Side-chain swaps in a minibinder against a Memo-like protein

The target, a Memo-like protein from Digenea or possibly one domain of it: MFLTRNPFTIVPLVVGTLTPEIEAAYGEILAPYLADPETVFVISSDFCHWGRRFRFQYYDQADGEIWQSIEKLDLQGMNAIGSLDPEEFTAYLRKYGNTICGRRGISVLLNAIQKMNRDRSKSGHELRFLKYAQSSQCRSLDDSSVSYAAASLVTRH

The starting binder, 66 residues long: QSRQFIVIIDLDLLERLSDDDDGELEVTFDPDNGKIRIRRGGSEFELRIAPEAMSPDVRAIIAFPQ

The two are predicted to dock like this:
């Protein structure tokens, strides 16, 4: 039994099909919560789902093996998310079509950050990617993999 | 003060949990082990939160399901 704990609440939000305009609207609604030091957002997502079974087999042979091409694709996605600019991430998704399962929740978060920064003008934030891995190293079109990444958004001081 | 966790779950992830589309979604947090459990029907997955992510400086986390 754990009796000395600080109380907490959990608010689950399920996101389905969204447009960039609706993502921006949800971001504006959520921005005050993101500004609240007692609130933490948790976005569930994995990254690239690669393979015939996922109907996504992006491969740039200039990058080397297929798994190296997947890694570069995911790193470009992480850089777009790390810009904290929702339009950069939307443009990345339109260009590459990467199969990031939590992309909509990530876009909502980016819009909330953008709205919060416009309203407060003093806040600085940094997104830090802490882990990246692939479930296997794809080397042929018969292979498949799922990419994983973990990140934390921290306030700069 | 009470800490609030807003957990954003993509519908695509929920479709991997169960074929019971009327199943109640249950989301719980185990702070001792840094886990958020997401259950629907007889299936579940979890998000792991590193202890560093519990600091006041962290505003948001991207966590992969396991």
């Amino acid at each position: 039994m754990f009796l000395t704990r600080n109380p907490f609440t959990i608010v689950p939000l399920v996101v389905g099909t969204l447009t960039p305009e609706i993502e921006a609207a949800y971001g504006e609604i959520l921005a005050p919560y993101l500004a609240d030091p007692e609130t933490v957002f948790v976005i569930s997502s994995d990254f690239c789902h690669w393979g015939r079974r996922f109907r996504f087999q992006y491969y740039d042979q200039a990058d080397g093996e297929i798994w190296q091409s997947i890694e570069k694709l995911d790193l470009q996605g992480m850089n777009a998310i790390g810009s904290l600019d929702p339009e950069e991430f939307t443009a990345y998704l339109r260009k590459y079509g990467n199969t990031i399962c939590g992309r909509r929740g990530i876009s909502v978060l980016l819009n909330a950050i953008q709205k919060m920064n416009r309203d407060r003008s003093k806040s600085g934030h940094e997104l830090r990617f802490l882990k990246y891995a692939q479930s296997s190293q794809c080397r042929s079109l018969d292979d498949s993999s799922v990419s994983y990444a973990a990140a934390s958004l921290v306030t700069r001081h | 003060q009470s800490r609030q966790f807003i957990v954003i779950i993509d519908l695509d992830l929920l479709e991997r949990l169960s074929d019971d589309d009327d199943g109640e979604l249950e989301v719980t947090f185990d702070p001792d082990n840094g886990k958020i459990r997401i259950r629907r029907g007889g299936s579940e997955f979890e998000l792991r939160i590193a202890p560093e992510a519990m600091s006041p400086d962290v505003r948001a986390i991207i966590a992969f399901p396991q």

The site was largely hydrophobic and rich in strands. The binder's first strand paired with target segments 9–15 and 40–44, and its fifth with segments 41–45 and 151–153. Nearby, target Arg103 and Arg104 offered positive charge.

All structures and binding effects here came from computation, not experiment. Each round made several swaps in the incumbent, the best binder so far.

In round 1, p.Ile6Thr with p.Leu47Ala was predicted to be strongly deleterious. In the first strand, threonine still met target Leu13 and Phe41 but no longer Tyr33 or Thr39. In the fourth, alanine fell short of target Ser44. Both swaps removed hydrophobic bulk, a plausible source of the loss.

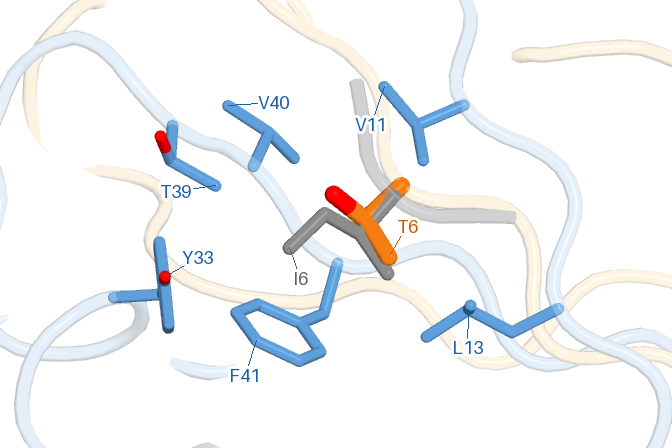
The p.Ile6Thr swap, with the old side chain gray, the new one orange, and target residues including Leu13, Tyr33 and Phe41 blue. The close-ups each come from a single predicted structure, whose polar contacts are dashed; a bond that most other predictions lack is treated as absent in the text.

Round 2 paired p.Arg16Leu with p.Pro65Ala, and predicted binding was weaker. The binder's first helix lost a glancing contact with target His49. Near the C-terminus, proline's packing against target Asp46 gave way to a backbone hydrogen bond. Removing the ring may have loosened the tail.

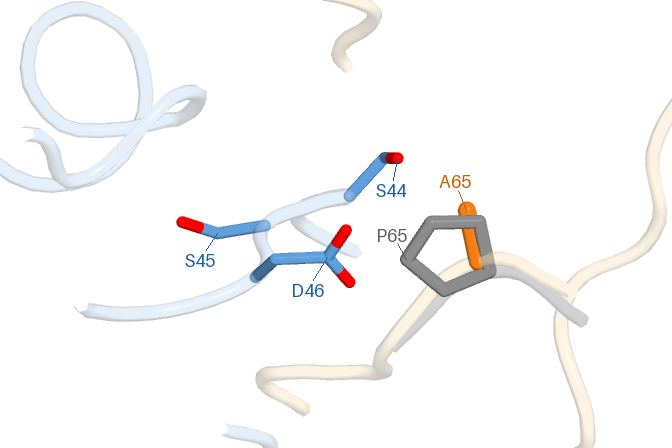
The p.Pro65Ala swap beside target Ser44, Ser45 and Asp46.

Round 3 combined p.Leu13His, p.Pro31Leu, p.Arg59Met and p.Phe64Leu for a predicted loss. Binder Arg59, in the fifth strand, had hydrogen-bonded to the backbone of target Leu34, Asp36, Pro37 and Thr39; methionine's side chain offered only packing. Binder His13 lost target Cys101 and binder Leu64 lost target Lys131, while position 31 stayed against target Phe8. Any of these losses could have mattered.

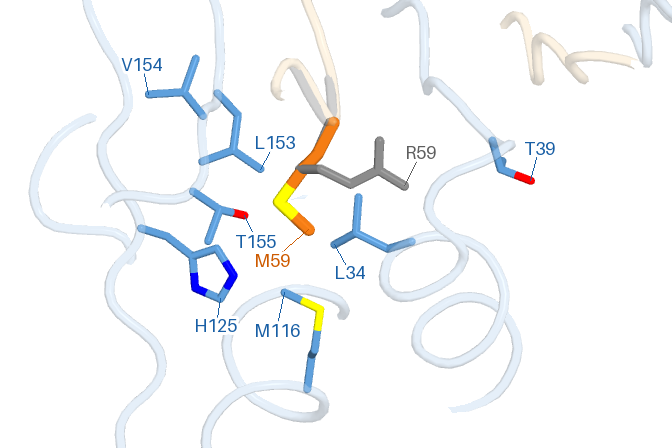
The p.Arg59Met swap among target Leu34, Met116, His125 and Leu153.

In round 4, p.Arg3Tyr plus p.Leu25Glu was computed to be unfavorable. Tyrosine preserved the first strand's pairing and leaned on target Glu38, while the loop glutamate lay against target Val14. Removing a positive charge near an acid and placing a carboxylate beside a nonpolar residue may both have been costly.

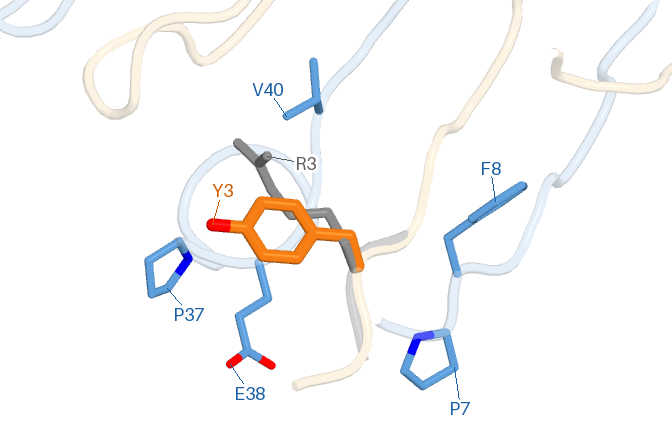
The p.Arg3Tyr swap near target Pro7, Phe8 and Glu38.

Round 5, p.Asp10Glu with p.Ala60Asn, brought a large predicted loss. Glutamate, ending the first strand, retained the salt bridge to target Arg104 and added hydrogen bonds, but left target Val15. Asparagine put a polar amide among target Phe41, Leu109 and Leu153, probably a poor match, and binder Asp57 lost its backbone bond to target Thr155.

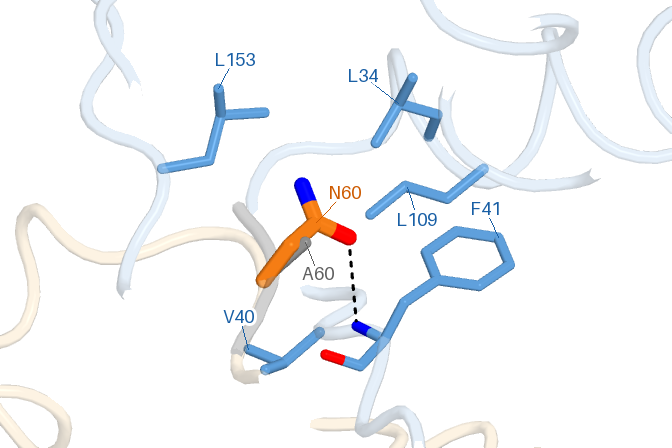
The p.Ala60Asn swap among target Phe41, Leu109 and Leu153.

Round 6 tried p.Ile6Leu and p.Ala63Leu, together predicted to be neutral. Binder Leu6 stayed against target Leu13 and Phe41, trading Tyr33 and Thr39 for Val11 and Leu30, apparently an even exchange. Position 63 still made only backbone bonds, to target Ile43 and Ser45. The starting design remained the incumbent.

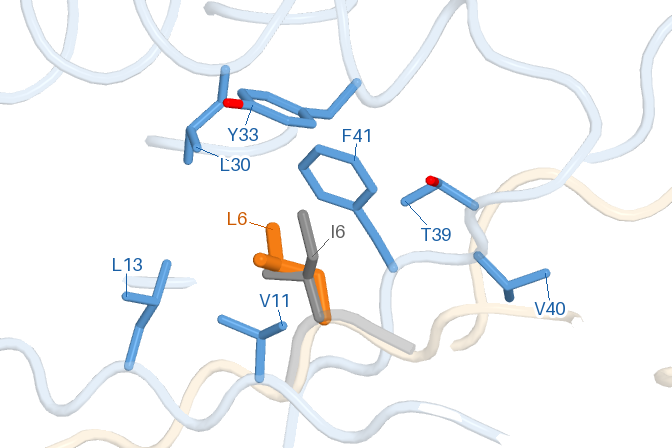
The p.Ile6Leu swap among target Val11, Leu13, Leu30 and Phe41.

In round 7, p.Ile9Leu with p.Asp12Glu was predicted to improve binding. Binder Leu9 kept the backbone bonds to target Leu13 and Val15, and binder Glu12, in the first helix, kept the salt bridges to target Arg103 and Arg104. Glutamate's longer reach may have suited those arginines, but the unchanged partners left the gain unexplained. Both swaps were carried forward in the new incumbent.

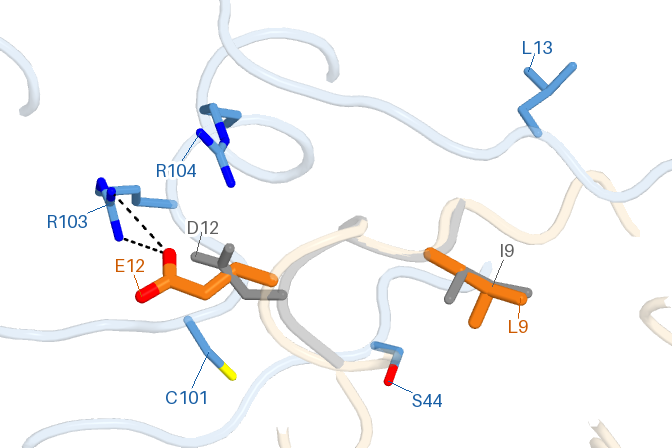
The p.Ile9Leu and p.Asp12Glu swaps with target Leu13, Arg103 and Arg104.

Round 8 introduced p.Leu47Phe and p.Phe64Gln, and predicted binding was much weaker. In the binder's tail, Phe64 had rested on target Lys131, Tyr148, Ala149 and Ala150; glutamine retained only Tyr148, presumably covering that surface poorly. Binder Phe47 reached target Val42 while binder Ile36 lost it, suggesting that the new ring displaced a neighbor.

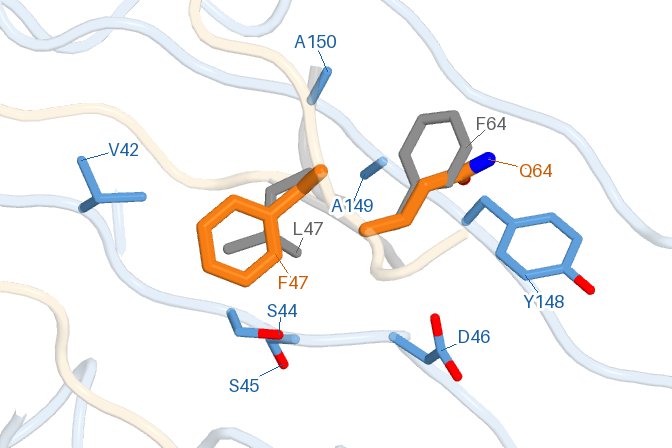
The p.Phe64Gln and p.Leu47Phe swaps with target Val42, Ser44 and Tyr148.

In round 9, p.Phe29Asn and p.Pro65Arg were together predicted to impair binding. Asparagine, in the second strand, hydrogen-bonded to the backbone of target Phe8, and arginine formed a salt bridge with target Asp46. These additions may not have repaid the removal of an aromatic ring and a rigid proline. Binder Glu12 also lost its bridge to target Arg104.

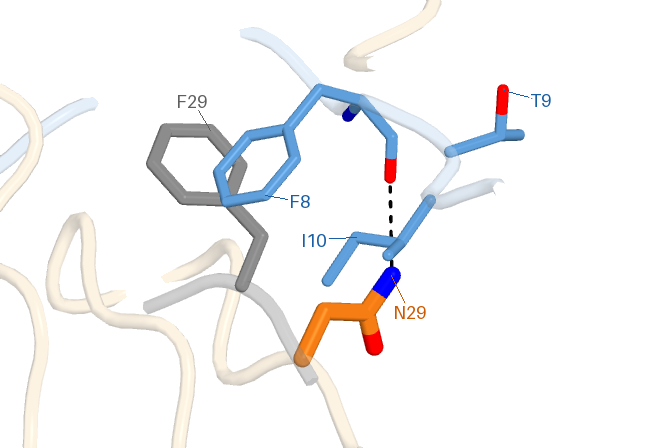
The p.Phe29Asn swap beside target Phe8, Thr9 and Ile10.

Round 10 combined p.Phe5Trp, p.Leu9Tyr, p.Leu13Phe and p.Pro65Ile, a set computed to be highly unfavorable. The binder could not be placed reliably, so its new contacts were unknown. Binder Phe5 had sat against target Ile10 and Val40; enlarging it along with other interface residues may have crowded the paired strands.

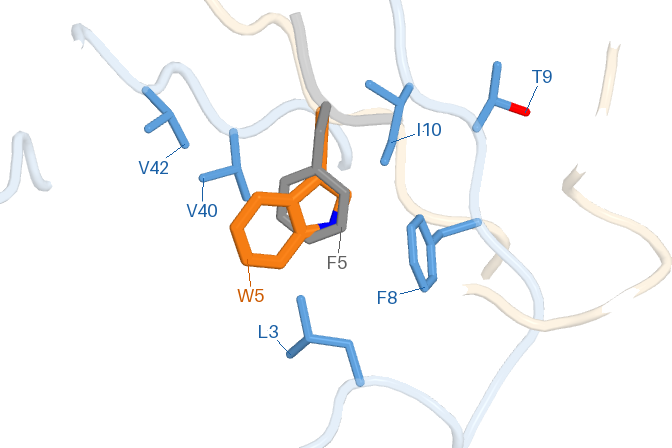
The p.Phe5Trp swap with target Phe8, Ile10 and Val40.

Round 11, p.Gln1Tyr with p.Ala63Asn, gave a predicted loss. The binder's first residue still touched target Glu38, and position 63 kept its backbone bonds. Binder Phe64 slipped off target Ala150, but other contacts formed, leaving no clear explanation.

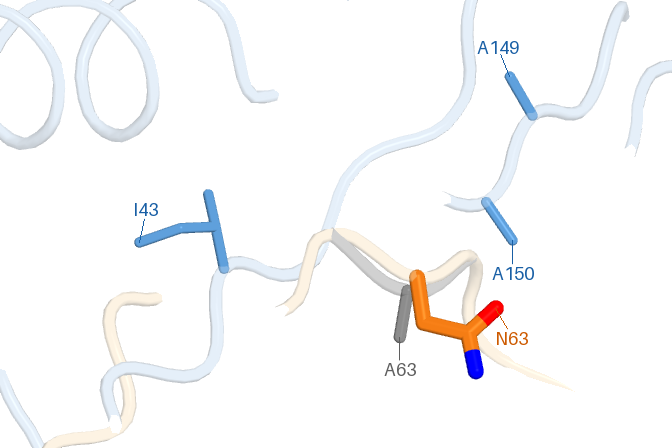
The p.Ala63Asn swap near target Ile43, Ala149 and Ala150.

In round 12, p.Ile6Val plus p.Ala60His was predicted to impair binding severely. Valine, like threonine earlier, offered less bulk against target Leu13 and Phe41. Histidine occupied alanine's hydrophobic niche and extended to target Leu34, while binder Asp57 again lost its backbone bond to target Thr155, possibly a sign of crowding.

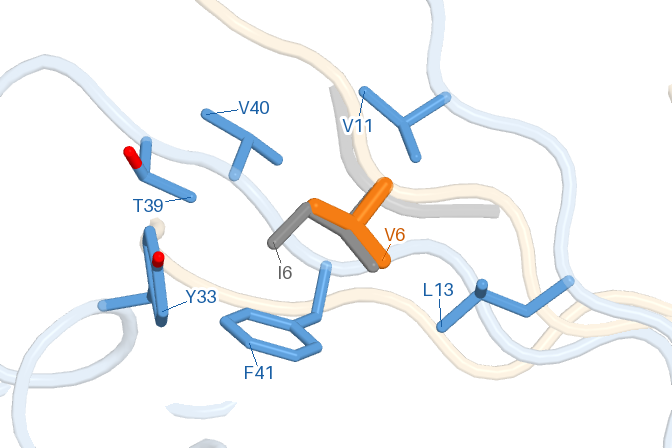
The p.Ile6Val swap among target Leu13, Tyr33 and Phe41.

Round 13 paired p.Arg3Glu with p.Ala60Tyr, for a large predicted loss. Glutamate reached target Met1 and Phe2 but lay close to target Glu38, where repulsion was likely. Tyrosine hydrogen-bonded to the backbone of target Leu34, yet the binder's pairing with target Thr155 broke once more.

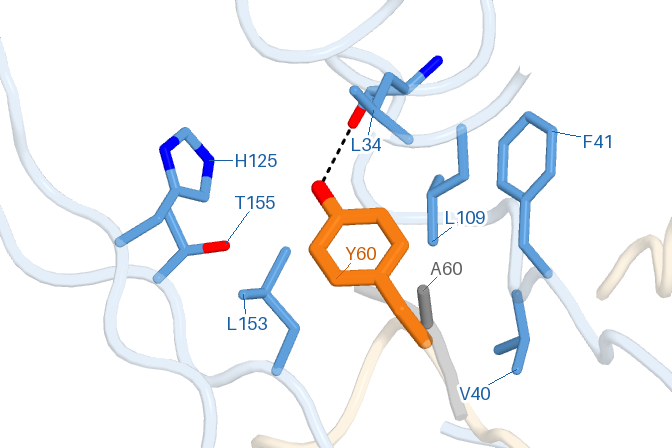
The p.Ala60Tyr swap among target Leu34, Phe41, Leu109 and Leu153.

In round 14, p.Thr28Asp with p.Arg59Lys was predicted to be deleterious. Position 28, in the second strand, only grazed target Ile10 before and after. Lysine retained the charge and bonded to the backbone of target Leu34, Asp36 and Thr39, but left Pro37. Arginine's flat guanidinium group may have fitted this loop better, though the contacts were inconclusive.

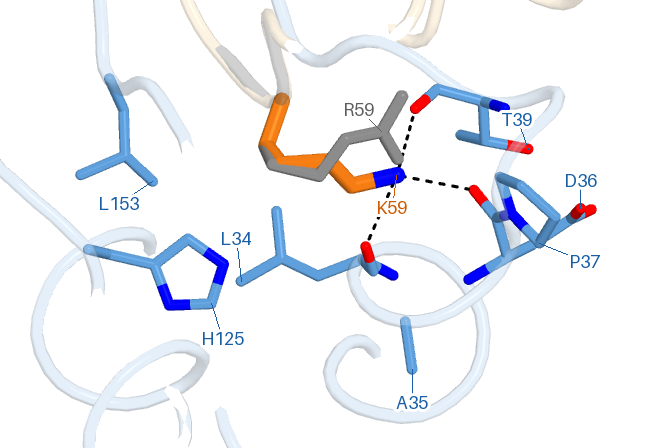
The p.Arg59Lys swap beside target Leu34, Asp36, Pro37 and Thr39.

Round 15 made p.Ile8Trp, p.Leu9Val, p.Arg59Val and p.Ala60Trp, and predicted binding was far weaker. Both tryptophans found extra partners, including target Leu30 and Val108 from position 8 and target Ile113 and Leu127 from position 60. Binder Val9 kept its strand pairing, but binder Val59 could not replace arginine's side-chain hydrogen bonds. The added contacts may have reflected overpacking.

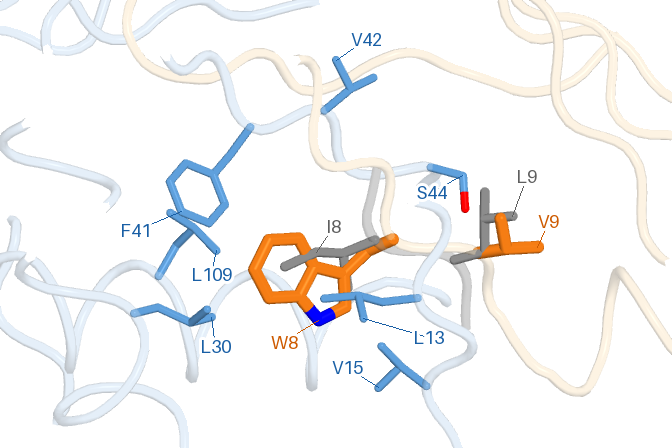
The p.Ile8Trp and p.Leu9Val swaps with target Leu13, Val15, Leu30 and Phe41.

In round 16, p.Phe5Val, p.Ile6Phe, p.Leu9Tyr and p.Ala63Asn were jointly computed to be very unfavorable. All kept their backbone bonds, and the new rings added packing, phenylalanine with target Val11 and Leu30, tyrosine with target Pro12 and Val14. However, binder Gln4 lost target Val11 and Thr39, and binder Phe64 lost target Lys131. Redistributing bulk along the first strand perhaps strained the fit.

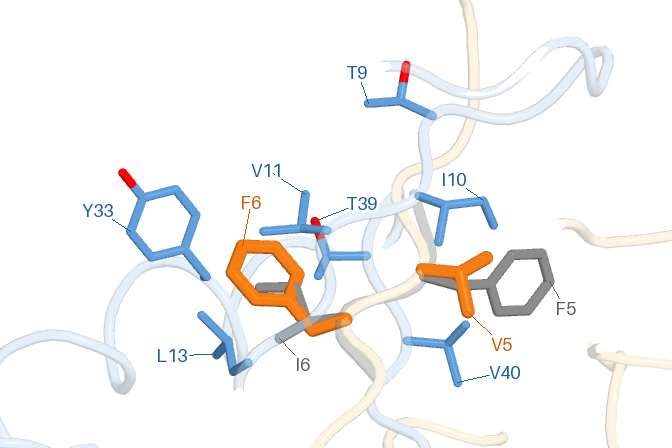
The p.Ile6Phe and p.Phe5Val swaps with target Ile10, Val11, Tyr33 and Val40.

Round 17 combined p.Gln1Glu, p.Leu9Lys, p.Ile62Glu and p.Phe64Leu, predicted to be strongly deleterious. No trustworthy bound arrangement emerged, so only the old contacts offered clues. Binder Ile62 had nestled against target Ile106 and Ala151, and binder Gln1 against target Glu38. A carboxylate would probably suit neither the nonpolar patch nor the acidic neighbor.

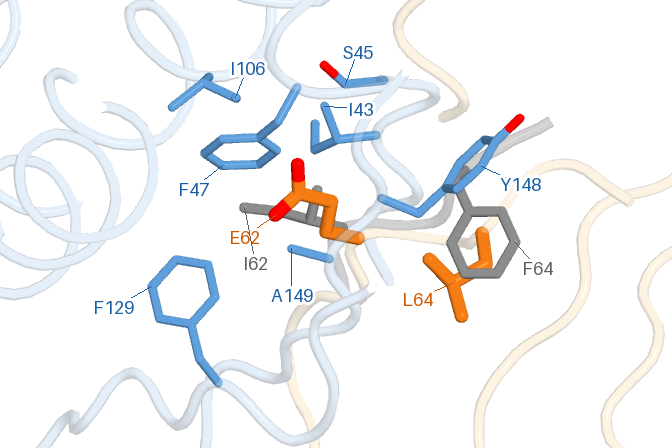
The p.Ile62Glu and p.Phe64Leu swaps with target Ile43, Ile106 and Tyr148.

Round 18 combined p.Ile6Leu, p.Leu13Trp, p.Arg16Asn and p.Phe29Trp, and predicted binding was stronger. Binder Leu6 held target Leu13 and Phe41 without Tyr33 or Thr39, suggesting that those latter contacts were dispensable. Binder Trp13 kept target Cys101 but left Ser44, binder Asn16 released target His49, and binder Trp29 stayed on target Phe8 and Ile10. The broader rings may have covered their partners better, although no swap could be credited alone. All four entered the incumbent.

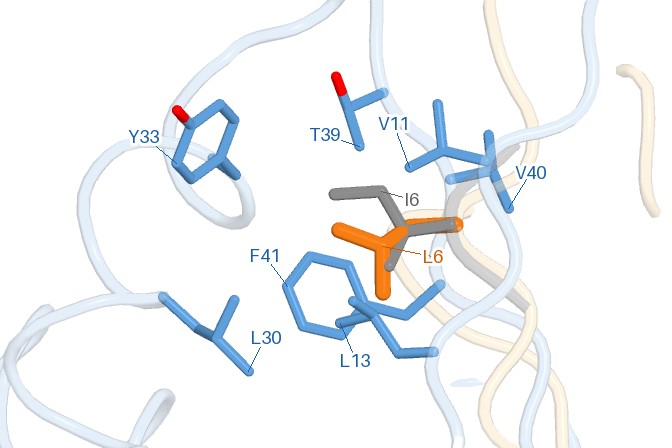
The p.Ile6Leu swap with target Leu13, Tyr33, Thr39 and Phe41.

The best design overall carried p.Ile9Leu and p.Asp12Glu together with p.Ile6Leu, p.Leu13Trp, p.Arg16Asn and p.Phe29Trp. Its predicted binding was stronger than the starting design's, and its interface was modelled with confidence.

Its sequence: QSRQFLVILDLEWLENLSDDDDGELEVTWDPDNGKIRIRRGGSEFELRIAPEAMSPDVRAIIAFPQ

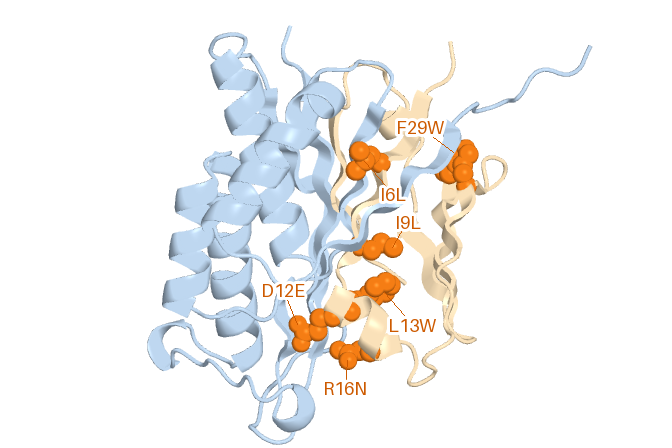
The whole final complex, with the target pale blue, the binder pale orange, and side chains that differ from the start as orange spheres.

For this target, the predictions favored a binder anchored by backbone pairing along its residues 3–9 and 59–63. Because swaps always came in groups, the side-chain preferences remained inferences. The favored designs had leucine or isoleucine at position 6, isoleucine at 8 and 62, and a small alanine at 60 against the target's hydrophobic residues. They placed aromatic rings at 5 and 29 near target Phe8 and Ile10, phenylalanine at 64 by target Tyr148, and proline at 65. Position 9 accommodated leucine, and position 13 leucine or tryptophan. Polar anchoring came from acids at 10 and 12 facing target Arg103 and Arg104, and from binder Arg59 gripping the target backbone around Asp36.

The predictions disfavored designs that enlarged position 60, shrank position 6, made 29, 62 or 64 polar, replaced binder Arg59, or set an acid beside target Glu38. Extra contacts alone were a poor guide: predicted gains came with swaps that preserved the central strand pairing and the chemical character of the main contacts.